The site considered here, on bacterial ribose 5-phosphate isomerase B, is a helix and a neighboring strand whose surface mixes a few nonpolar side chains with many charged ones, mostly acidic. A binder must displace water from this surface while accommodating the polar groups it covers. All structures and binding outcomes below come from computational prediction, and none has been measured.

Target sequence: MRIALASDHAGFALKERIKDVLVELGHEFKDFGTDSEESCDYPDYAFVAAEAVAGGDCDAAILVCGSGIGMSMCANKVAGVRAALCCSTQAAKLCRLHNNANALCIGARLTDTKTALDIVRTFLTTPFEGGRHLRRVNKISQYEKAHLK

Starting sequence of the 64-residue minibinder: MRRPKYVVVKFRSPDSDRREWVRLPTPDLAAAAAASGRFSIYDYLRRALLARGARDIWFRAARR

Here is the predicted structure of the unmutated complex.
Amino acid sequence: MRIALASDHAGFALKERIKDVLVELGHEFKDFGTDSEESCDYPDYAFVAAEAVAGGDCDAAILVCGSGIGMSMCANKVAGVRAALCCSTQAAKLCRLHNNANALCIGARLTDTKTALDIVRTFLTTPFEGGRHLRRVNKISQYEKAHLK
Amino acid sequence: MRRPKYVVVKFRSPDSDRREWVRLPTPDLAAAAAASGRFSIYDYLRRALLARGARDIWFRAARR
Repeated sequence: MRIALASDHAGFALKERIKDVLVELGHEFKDFGTDSEESCDYPDYAFVAAEAVAGGDCDAAILVCGSGIGMSMCANKVAGVRAALCCSTQAAKLCRLHNNANALCIGARLTDTKTALDIVRTFLTTPFEGGRHLRRVNKISQYEKAHLK
Repeated sequence: MRRPKYVVVKFRSPDSDRREWVRLPTPDLAAAAAASGRFSIYDYLRRALLARGARDIWFRAARR
């Protein structure tokens, strides 16, 4: 898959570690920033990465900030993006199985590196189940079409 | 975490408007990244390419 990566300053080091997992899993990636641990604003990176998924340039996004919450709020403003904040491998599995999440958000200050890398592996290797879950996900898409331009 | 033997980086140059790609041995990149104090070989390469005005930078592994 083609993966969009983004972080703010708090997520920068973890984003660099995630690159090794993406290469191990045979994915290619584009890094949308940030470029250092210098303080920055997470929306500046979240939106460009999420738009790459919505536009079809990327298949999924992985977005990292201090808590992951701000990344998820920004990404979910983009029509066609379903972002999941995951604090566990179980959450990463379920957001794929049931919610067809196409963006993963991780909090670098709340999640140890080993767990964060396992969350990434689980997210990228878990398929969407479809069935009744597709009907429920389509209600999100219907709401987007009615309210987001 | 085990690194690949080669990294492929793909990008667009501002001067040529064509898509280019380079395959580089990871041991050479690891040495350069460490000497420059970068967080990773990808951080090192991305910074070097951005400084040259490259755009649309993508990374993947290659065995050869």

Each mutant is made from and compared with the template, meaning the best design up to that point. Mutations are always in the binder.

## Trp58 to Gln

Binder Trp58, in the third strand, lies against target Arg2, Glu28, Phe29, Lys30 and Cys58. With Gln in its place, predicted affinity falls sharply. No reliable bound arrangement emerges, so new contacts cannot be assigned. A flexible amide is probably a poor substitute for the broad indole ring.

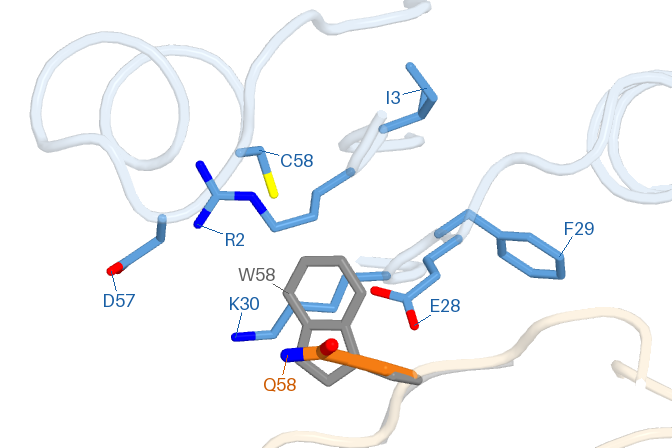
Trp58 to Gln near target Arg2, Glu28, Phe29, Lys30 and Cys58, with the old side chain gray, the new one orange and target residues blue. Each close-up shows one of several predicted models, with close polar atoms joined by dashes; the description keeps to bonds found in a majority of the models.

## Tyr42 to Glu

Tyr42, in the binder's second helix, rests on target Lys19, Val23 and Phe29. Changing it to Glu causes a large fall in predicted affinity. Of these partners Glu42 keeps only Phe29, while binder Asp43 now touches target Glu16. The likely cost is losing aromatic cover over a nonpolar patch, compounded by adding negative charge near an acidic helix.

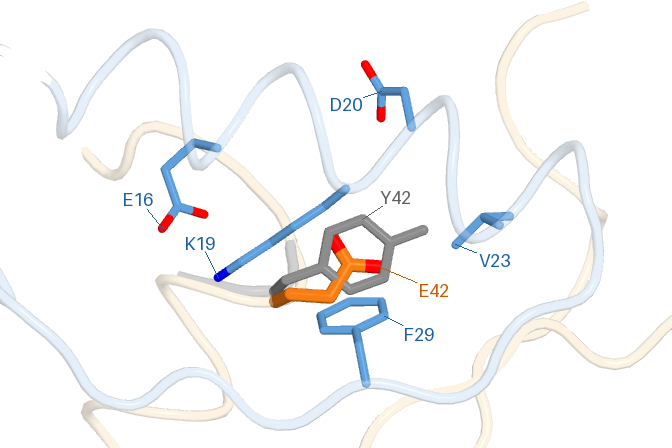
Tyr42 to Glu, with target Glu16, Lys19, Asp20, Val23 and Phe29.

## Trp58 to Asn

Asn replaces the binder tryptophan that spans target Arg2, Glu28, Phe29, Lys30 and Cys58. Predicted affinity drops steeply. Asn58 reaches only Lys30. Together with the Gln mutant, this suggests that the position needs a wide surface to lie against the hydrocarbon portions of the target's side chains.

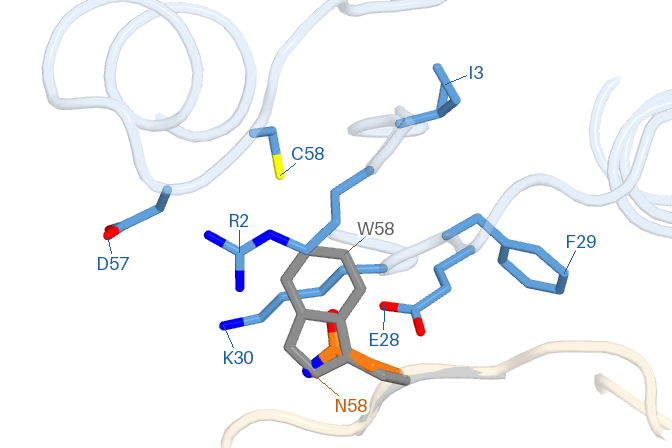
Trp58 to Asn, with target Arg2, Glu28, Phe29, Lys30 and Cys58.

## Ser40 to Pro

Ser40, in the loop before the binder's second helix, hydrogen-bonds to target Glu16. The Pro mutant has lower predicted affinity. Pro40 touches Glu16 but has no donor to offer it, and neighboring binder Phe39 loses contact with target Phe12, Ala13 and Glu16. The missing hydrogen bond plausibly contributes to the fall.

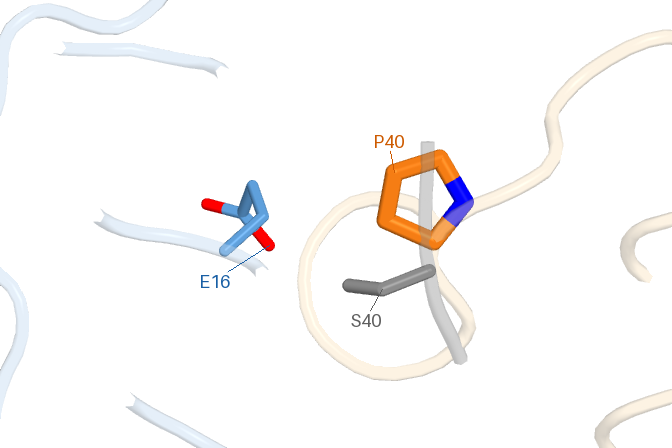
Ser40 to Pro, with target Glu16.

## Ser40 to Lys

The same serine, hydrogen-bonded to target Glu16, becomes Lys. Predicted affinity falls. Despite its complementary charge, Lys40 rests against Glu16 without a salt bridge, and binder Phe39 again leaves target Phe12, Ala13 and Glu16. Both substitutions suggest that a short hydrogen-bond donor seats this loop best.

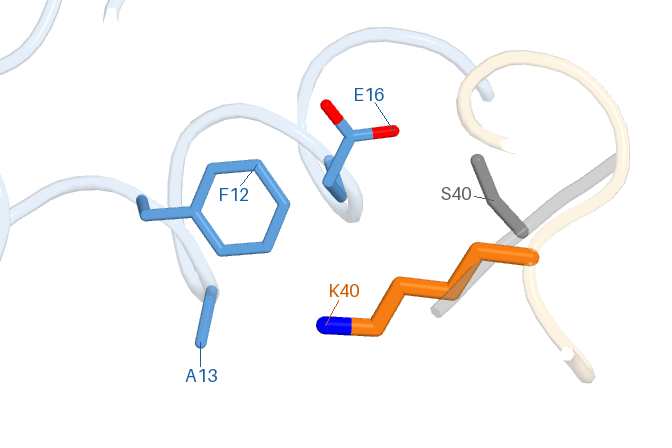
Ser40 to Lys, with target Phe12, Ala13 and Glu16.

## Phe59 to Ile

Phe59, in the binder's third strand, meets target Phe29 through both a backbone hydrogen bond and packing. Ile raises predicted affinity, and this mutant becomes the template. Both interactions persist, and binder Tyr42 now touches and hydrogen-bonds to target Asp20. The smaller, β-branched side chain suits a strand and may let its neighbors settle more closely.

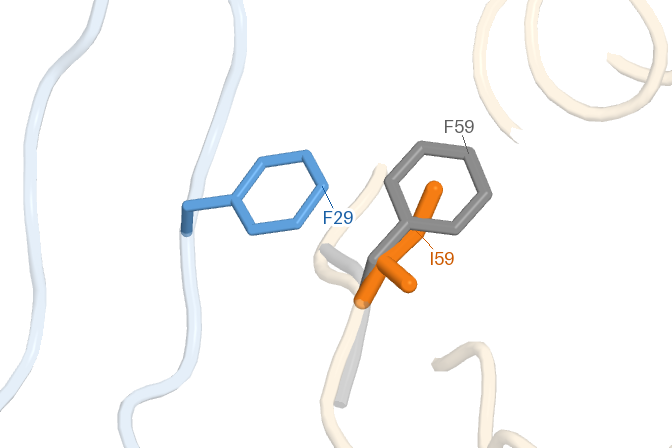
Phe59 to Ile, with target Phe29.

## Arg46 to Asn

From the binder's second helix, Arg46 lies against target Asp31, hydrogen-bonds to its backbone and forms a salt bridge with target Asp35. On mutation to Asn, predicted affinity declines. Asn46 has no lasting partner, although binder Met1 gains contact with target Val21. Asn appears to lack the reach and charge that this acidic spot favors.

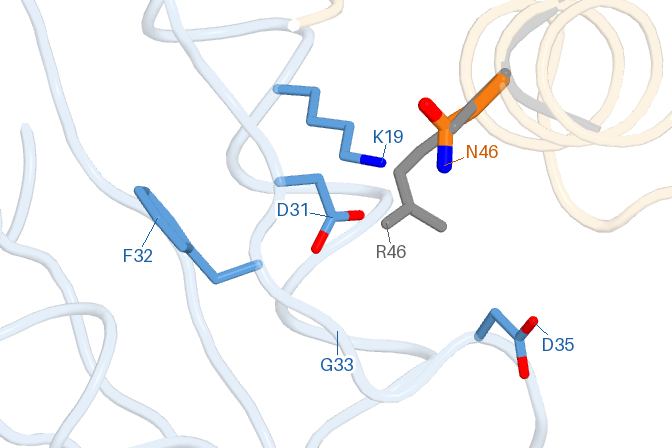
Arg46 to Asn, with target Lys19, Asp31, Phe32, Gly33 and Asp35.

## Phe39 to Gly and Ile59 to Phe

In the template, binder loop residue Phe39 touches target Phe12 and Glu37, while Ile59 pairs with target Phe29. Introducing Gly39 and restoring Phe59 lowers predicted affinity. Gly39 makes no stable contact, Phe59 keeps the strand pairing, and binder Ser40 packs against target Glu16. Binder Arg3 and Tyr42 both lose target Asp20. Because the reversion undoes an earlier gain, the fall need not come from Gly39.

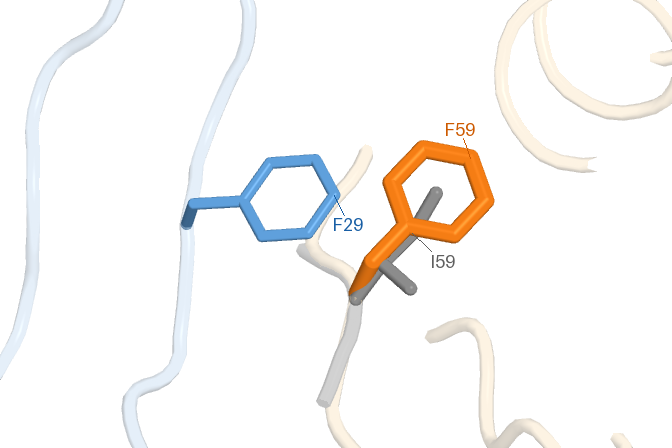
Ile59 to Phe, with target Phe29.

## Ala61 to Ser

Ala61, in the binder's third strand, sets its methyl group against target Val23. Predicted affinity is lower with Ser, which only grazes that valine. A hydroxyl is probably unwelcome beside a nonpolar side chain that cannot replace its hydrogen bonds to water.

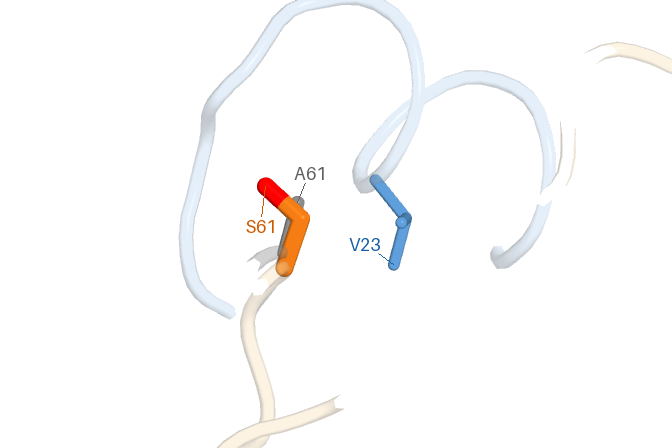
Ala61 to Ser, with target Val23.

## Ile59 to Asn

Binder Ile59, which packs against target Phe29 and hydrogen-bonds to its backbone, becomes Asn. A large fall in predicted affinity follows. Asn59 retains both interactions, so the contacts alone do not explain it. Possibly the amide is costly to bury, or supports the strand less well than a hydrophobic side chain.

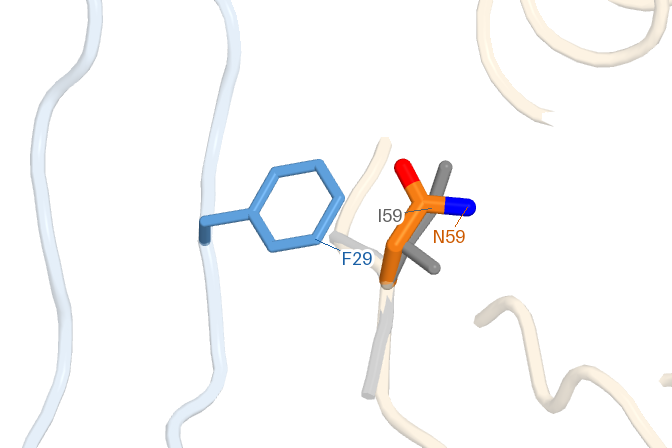
Ile59 to Asn, with target Phe29.

## Arg3 to Lys and Phe39 to Trp

Near the binder's N-terminus, Arg3 forms a salt bridge with target Asp20, and binder Phe39 touches target Phe12 and Glu37. With Lys3 and Trp39 together, predicted affinity falls. Lys3 scarcely reaches Asp20, whereas Trp39 spreads over target Phe12, Ala13, Glu16 and Glu37. The lost salt bridge may outweigh the wider coverage, but the two effects cannot be separated.

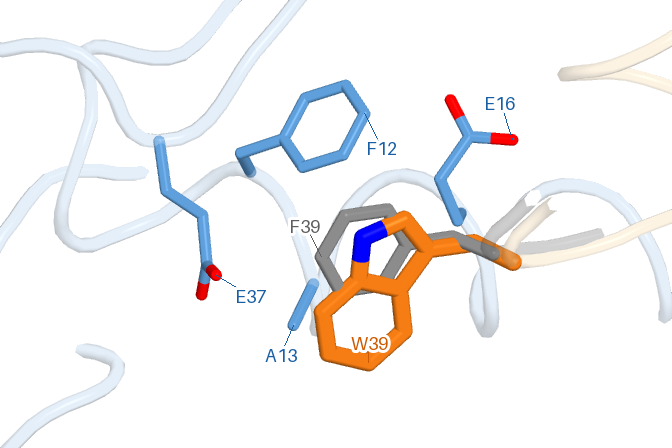
Phe39 to Trp, with target Phe12, Ala13, Glu16 and Glu37.

## Val7 to Leu

Val7, in the binder's first strand, only brushes target Val23. Predicted affinity rises with Leu, which is carried forward in the template. Leu7 packs against Val23, while binder Phe39 loses target Glu37. The longer side chain likely closes a small gap between nonpolar surfaces.

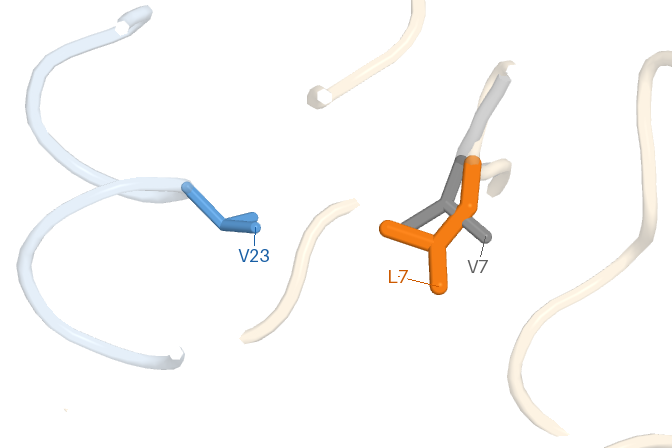
Val7 to Leu, with target Val23.

## Tyr42 to Gly

Binder Tyr42 now covers target Lys19, Asp20, Val23 and Phe29 and hydrogen-bonds to Asp20. Replacing it with Gly sends predicted affinity far down. Gly42 has only marginal contact with target Glu16 and Lys19. Since both an acid and the absence of a side chain cause large falls, the phenolic ring itself appears important.

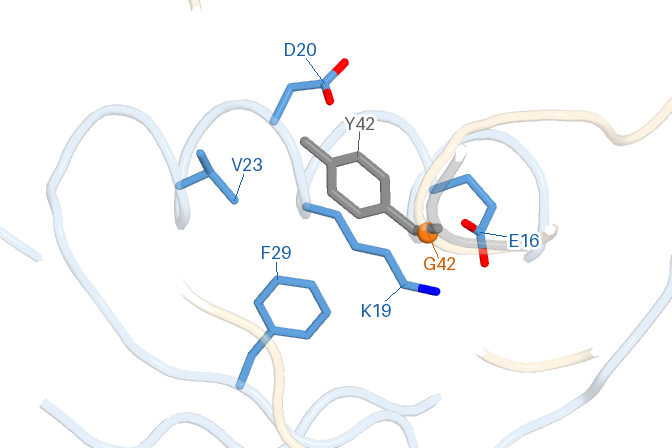
Tyr42 to Gly, with target Glu16, Lys19, Asp20, Val23 and Phe29.

## Leu7 to Val and Arg46 to Lys

Binder Leu7, against target Val23, reverts to Val, and binder Arg46, engaged with target Asp31 and Asp35, becomes Lys. The pair reduces predicted affinity. Val7 has no persistent contact, but Lys46 preserves the arginine's interactions and adds a salt bridge with Asp31. The reversion could account for the fall, leaving the merit of Lys unresolved.

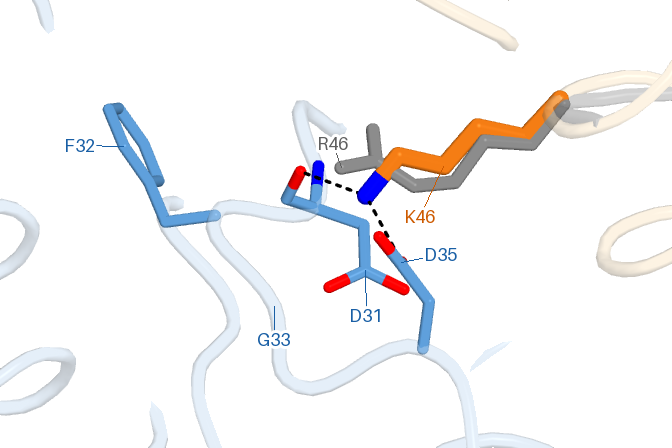
Arg46 to Lys, with target Asp31, Phe32, Gly33 and Asp35.

## Ala61 to Gly and Arg63 to Phe

Binder Ala61 touches target Val23, while Arg63, in the binder's C-terminal loop, has no regular partner. With Gly61 and Phe63, predicted affinity rises, and both enter the template. Gly61 just grazes Val23, Phe63 lightly touches target Val23 and Glu24, and binder Leu7 no longer packs against Val23. These sparse contacts do not explain the gain, and neither mutation can be credited alone.

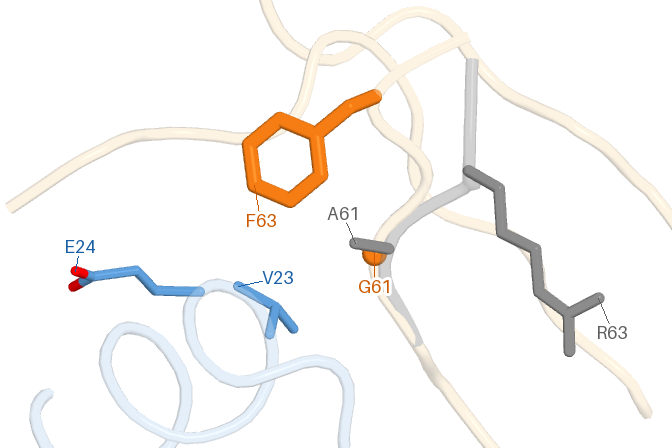
Ala61 to Gly and Arg63 to Phe, with target Val23 and Glu24.

## Pro4 to Lys

Pro4, in the binder's N-terminal loop, sits against target Val23. Substituting Lys brings a fall in predicted affinity. Lys4 finds no steady partner, and binder Met1 loses target Asp20, Val21 and Glu24, although binder Leu7 regains Val23. The rigid proline ring may both cover the valine and hold the terminus along the target helix.

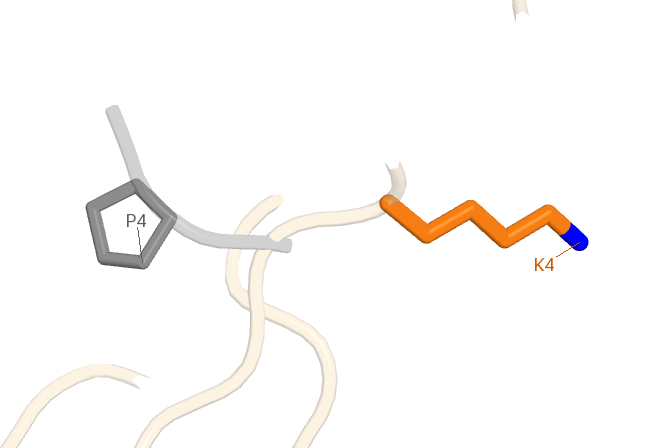
Pro4 to Lys, with the old binder laid onto the new pose and no target residue close enough to be drawn.

## Phe39 to Ala

In the current template, binder Phe39 lies on target Phe12, Ala13 and Glu16. Predicted affinity is essentially unchanged with Ala, and the template keeps Phe. Ala39 still touches Phe12, and binder Ser40 packs against Glu16. The ring thus seems dispensable here, which points toward the lost hydrogen bond as the main cost in the Ser40 mutants.

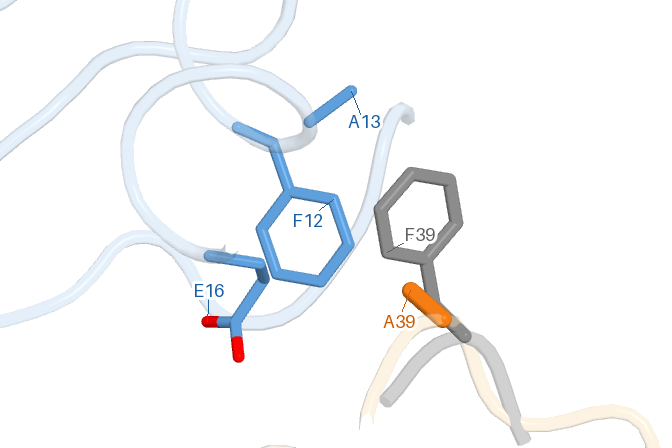
Phe39 to Ala, with target Phe12, Ala13 and Glu16.

## Ile59 to Val

Val shortens binder Ile59, the partner of target Phe29, by one carbon. Predicted affinity holds level, and Ile is retained. The backbone hydrogen bond and packing survive, and binder Arg2 gains contact with target Glu24. Across Phe, Ile, Asn and Val, the pattern suggests a preference for a compact, β-branched hydrophobic residue.

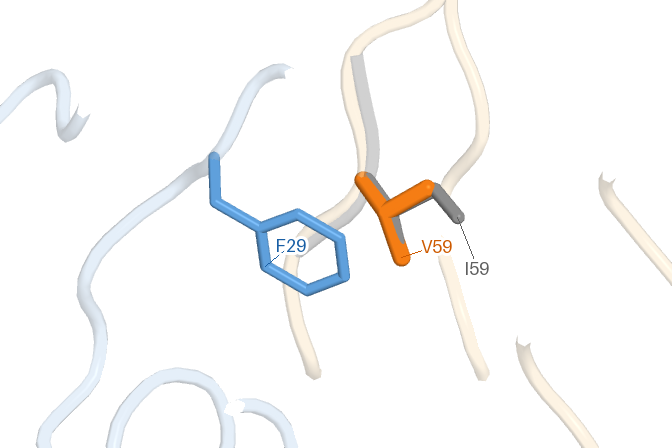
Ile59 to Val, with target Phe29.

## Lys10 to Glu and Gly61 to Ile

Lys10, in the binder's first strand, is at the fringe of target Glu28, and binder Gly61 skims target Val23. Changing them to Glu and Ile makes predicted affinity fall markedly. Glu10 has no stable contact. Ile61 lies against target Gly26 and Glu28, with a backbone hydrogen bond to the latter, and binder Arg60 forms a salt bridge with Glu28. Charge repulsion at position 10 or a strand displaced by bulk at 61 could outweigh these additions, but neither mutation is tested alone.

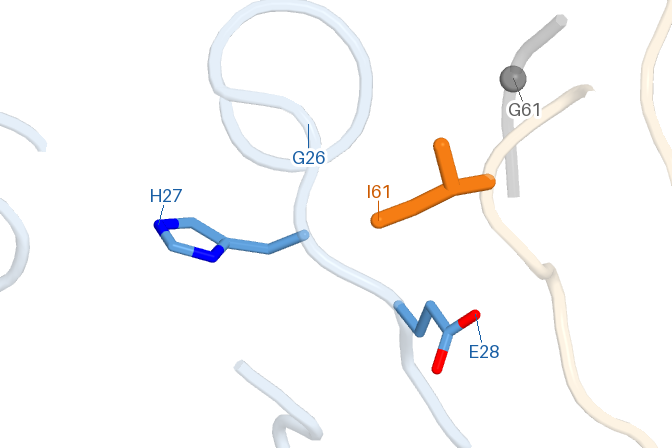
Gly61 to Ile, with target Gly26, His27 and Glu28 and the old binder laid onto the new pose.

## The final design and the site's preferences

The best design carries Val7 to Leu, Phe59 to Ile, Ala61 to Gly and Arg63 to Phe. Its predicted affinity is far above that of the starting design, and its interface is modelled with confidence.

Final sequence: MRRPKYLVVKFRSPDSDRREWVRLPTPDLAAAAAASGRFSIYDYLRRALLARGARDIWIRGAFR

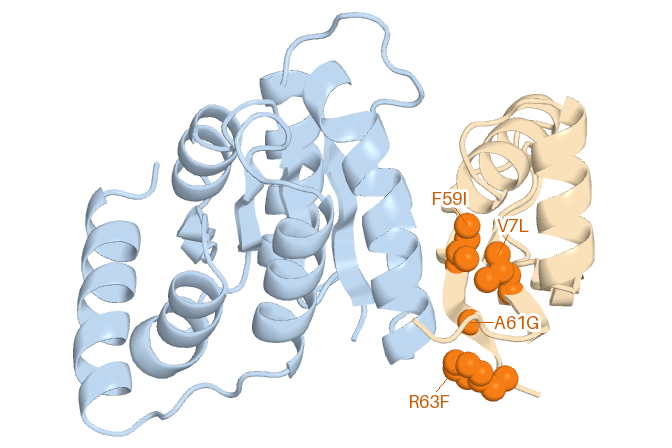
The final complex, with the target pale blue, the binder pale orange and side chains that differ from the start as orange spheres.

The predictions favor an interface built on three binder positions. Trp58 provides a broad ring over target Arg2, Glu28, Phe29, Lys30 and Cys58. Tyr42 covers target Lys19, Val23 and Phe29 and hydrogen-bonds to Asp20. Position 59 pairs with the backbone of target Phe29 and does best as Ile or Val.

Around this core, the predictions favor a short donor at binder position 40 for target Glu16, and a long, positive side chain at 46 for target Asp31 and Asp35, with Arg the supported choice. Near target Val23, they favor binder Pro4 and Leu7, although the leucine's direct contact does not persist in the final design. Gly61 and Phe63 are supported only as a pair, and position 39 accepts Ala as readily as Phe.

The changes to avoid, according to these models, are stripping the rings from binder positions 42 and 58, placing polar groups at 59 or 61, combining Glu10 with Ile61, and putting Lys at 4 or 40 simply because the target is acidic.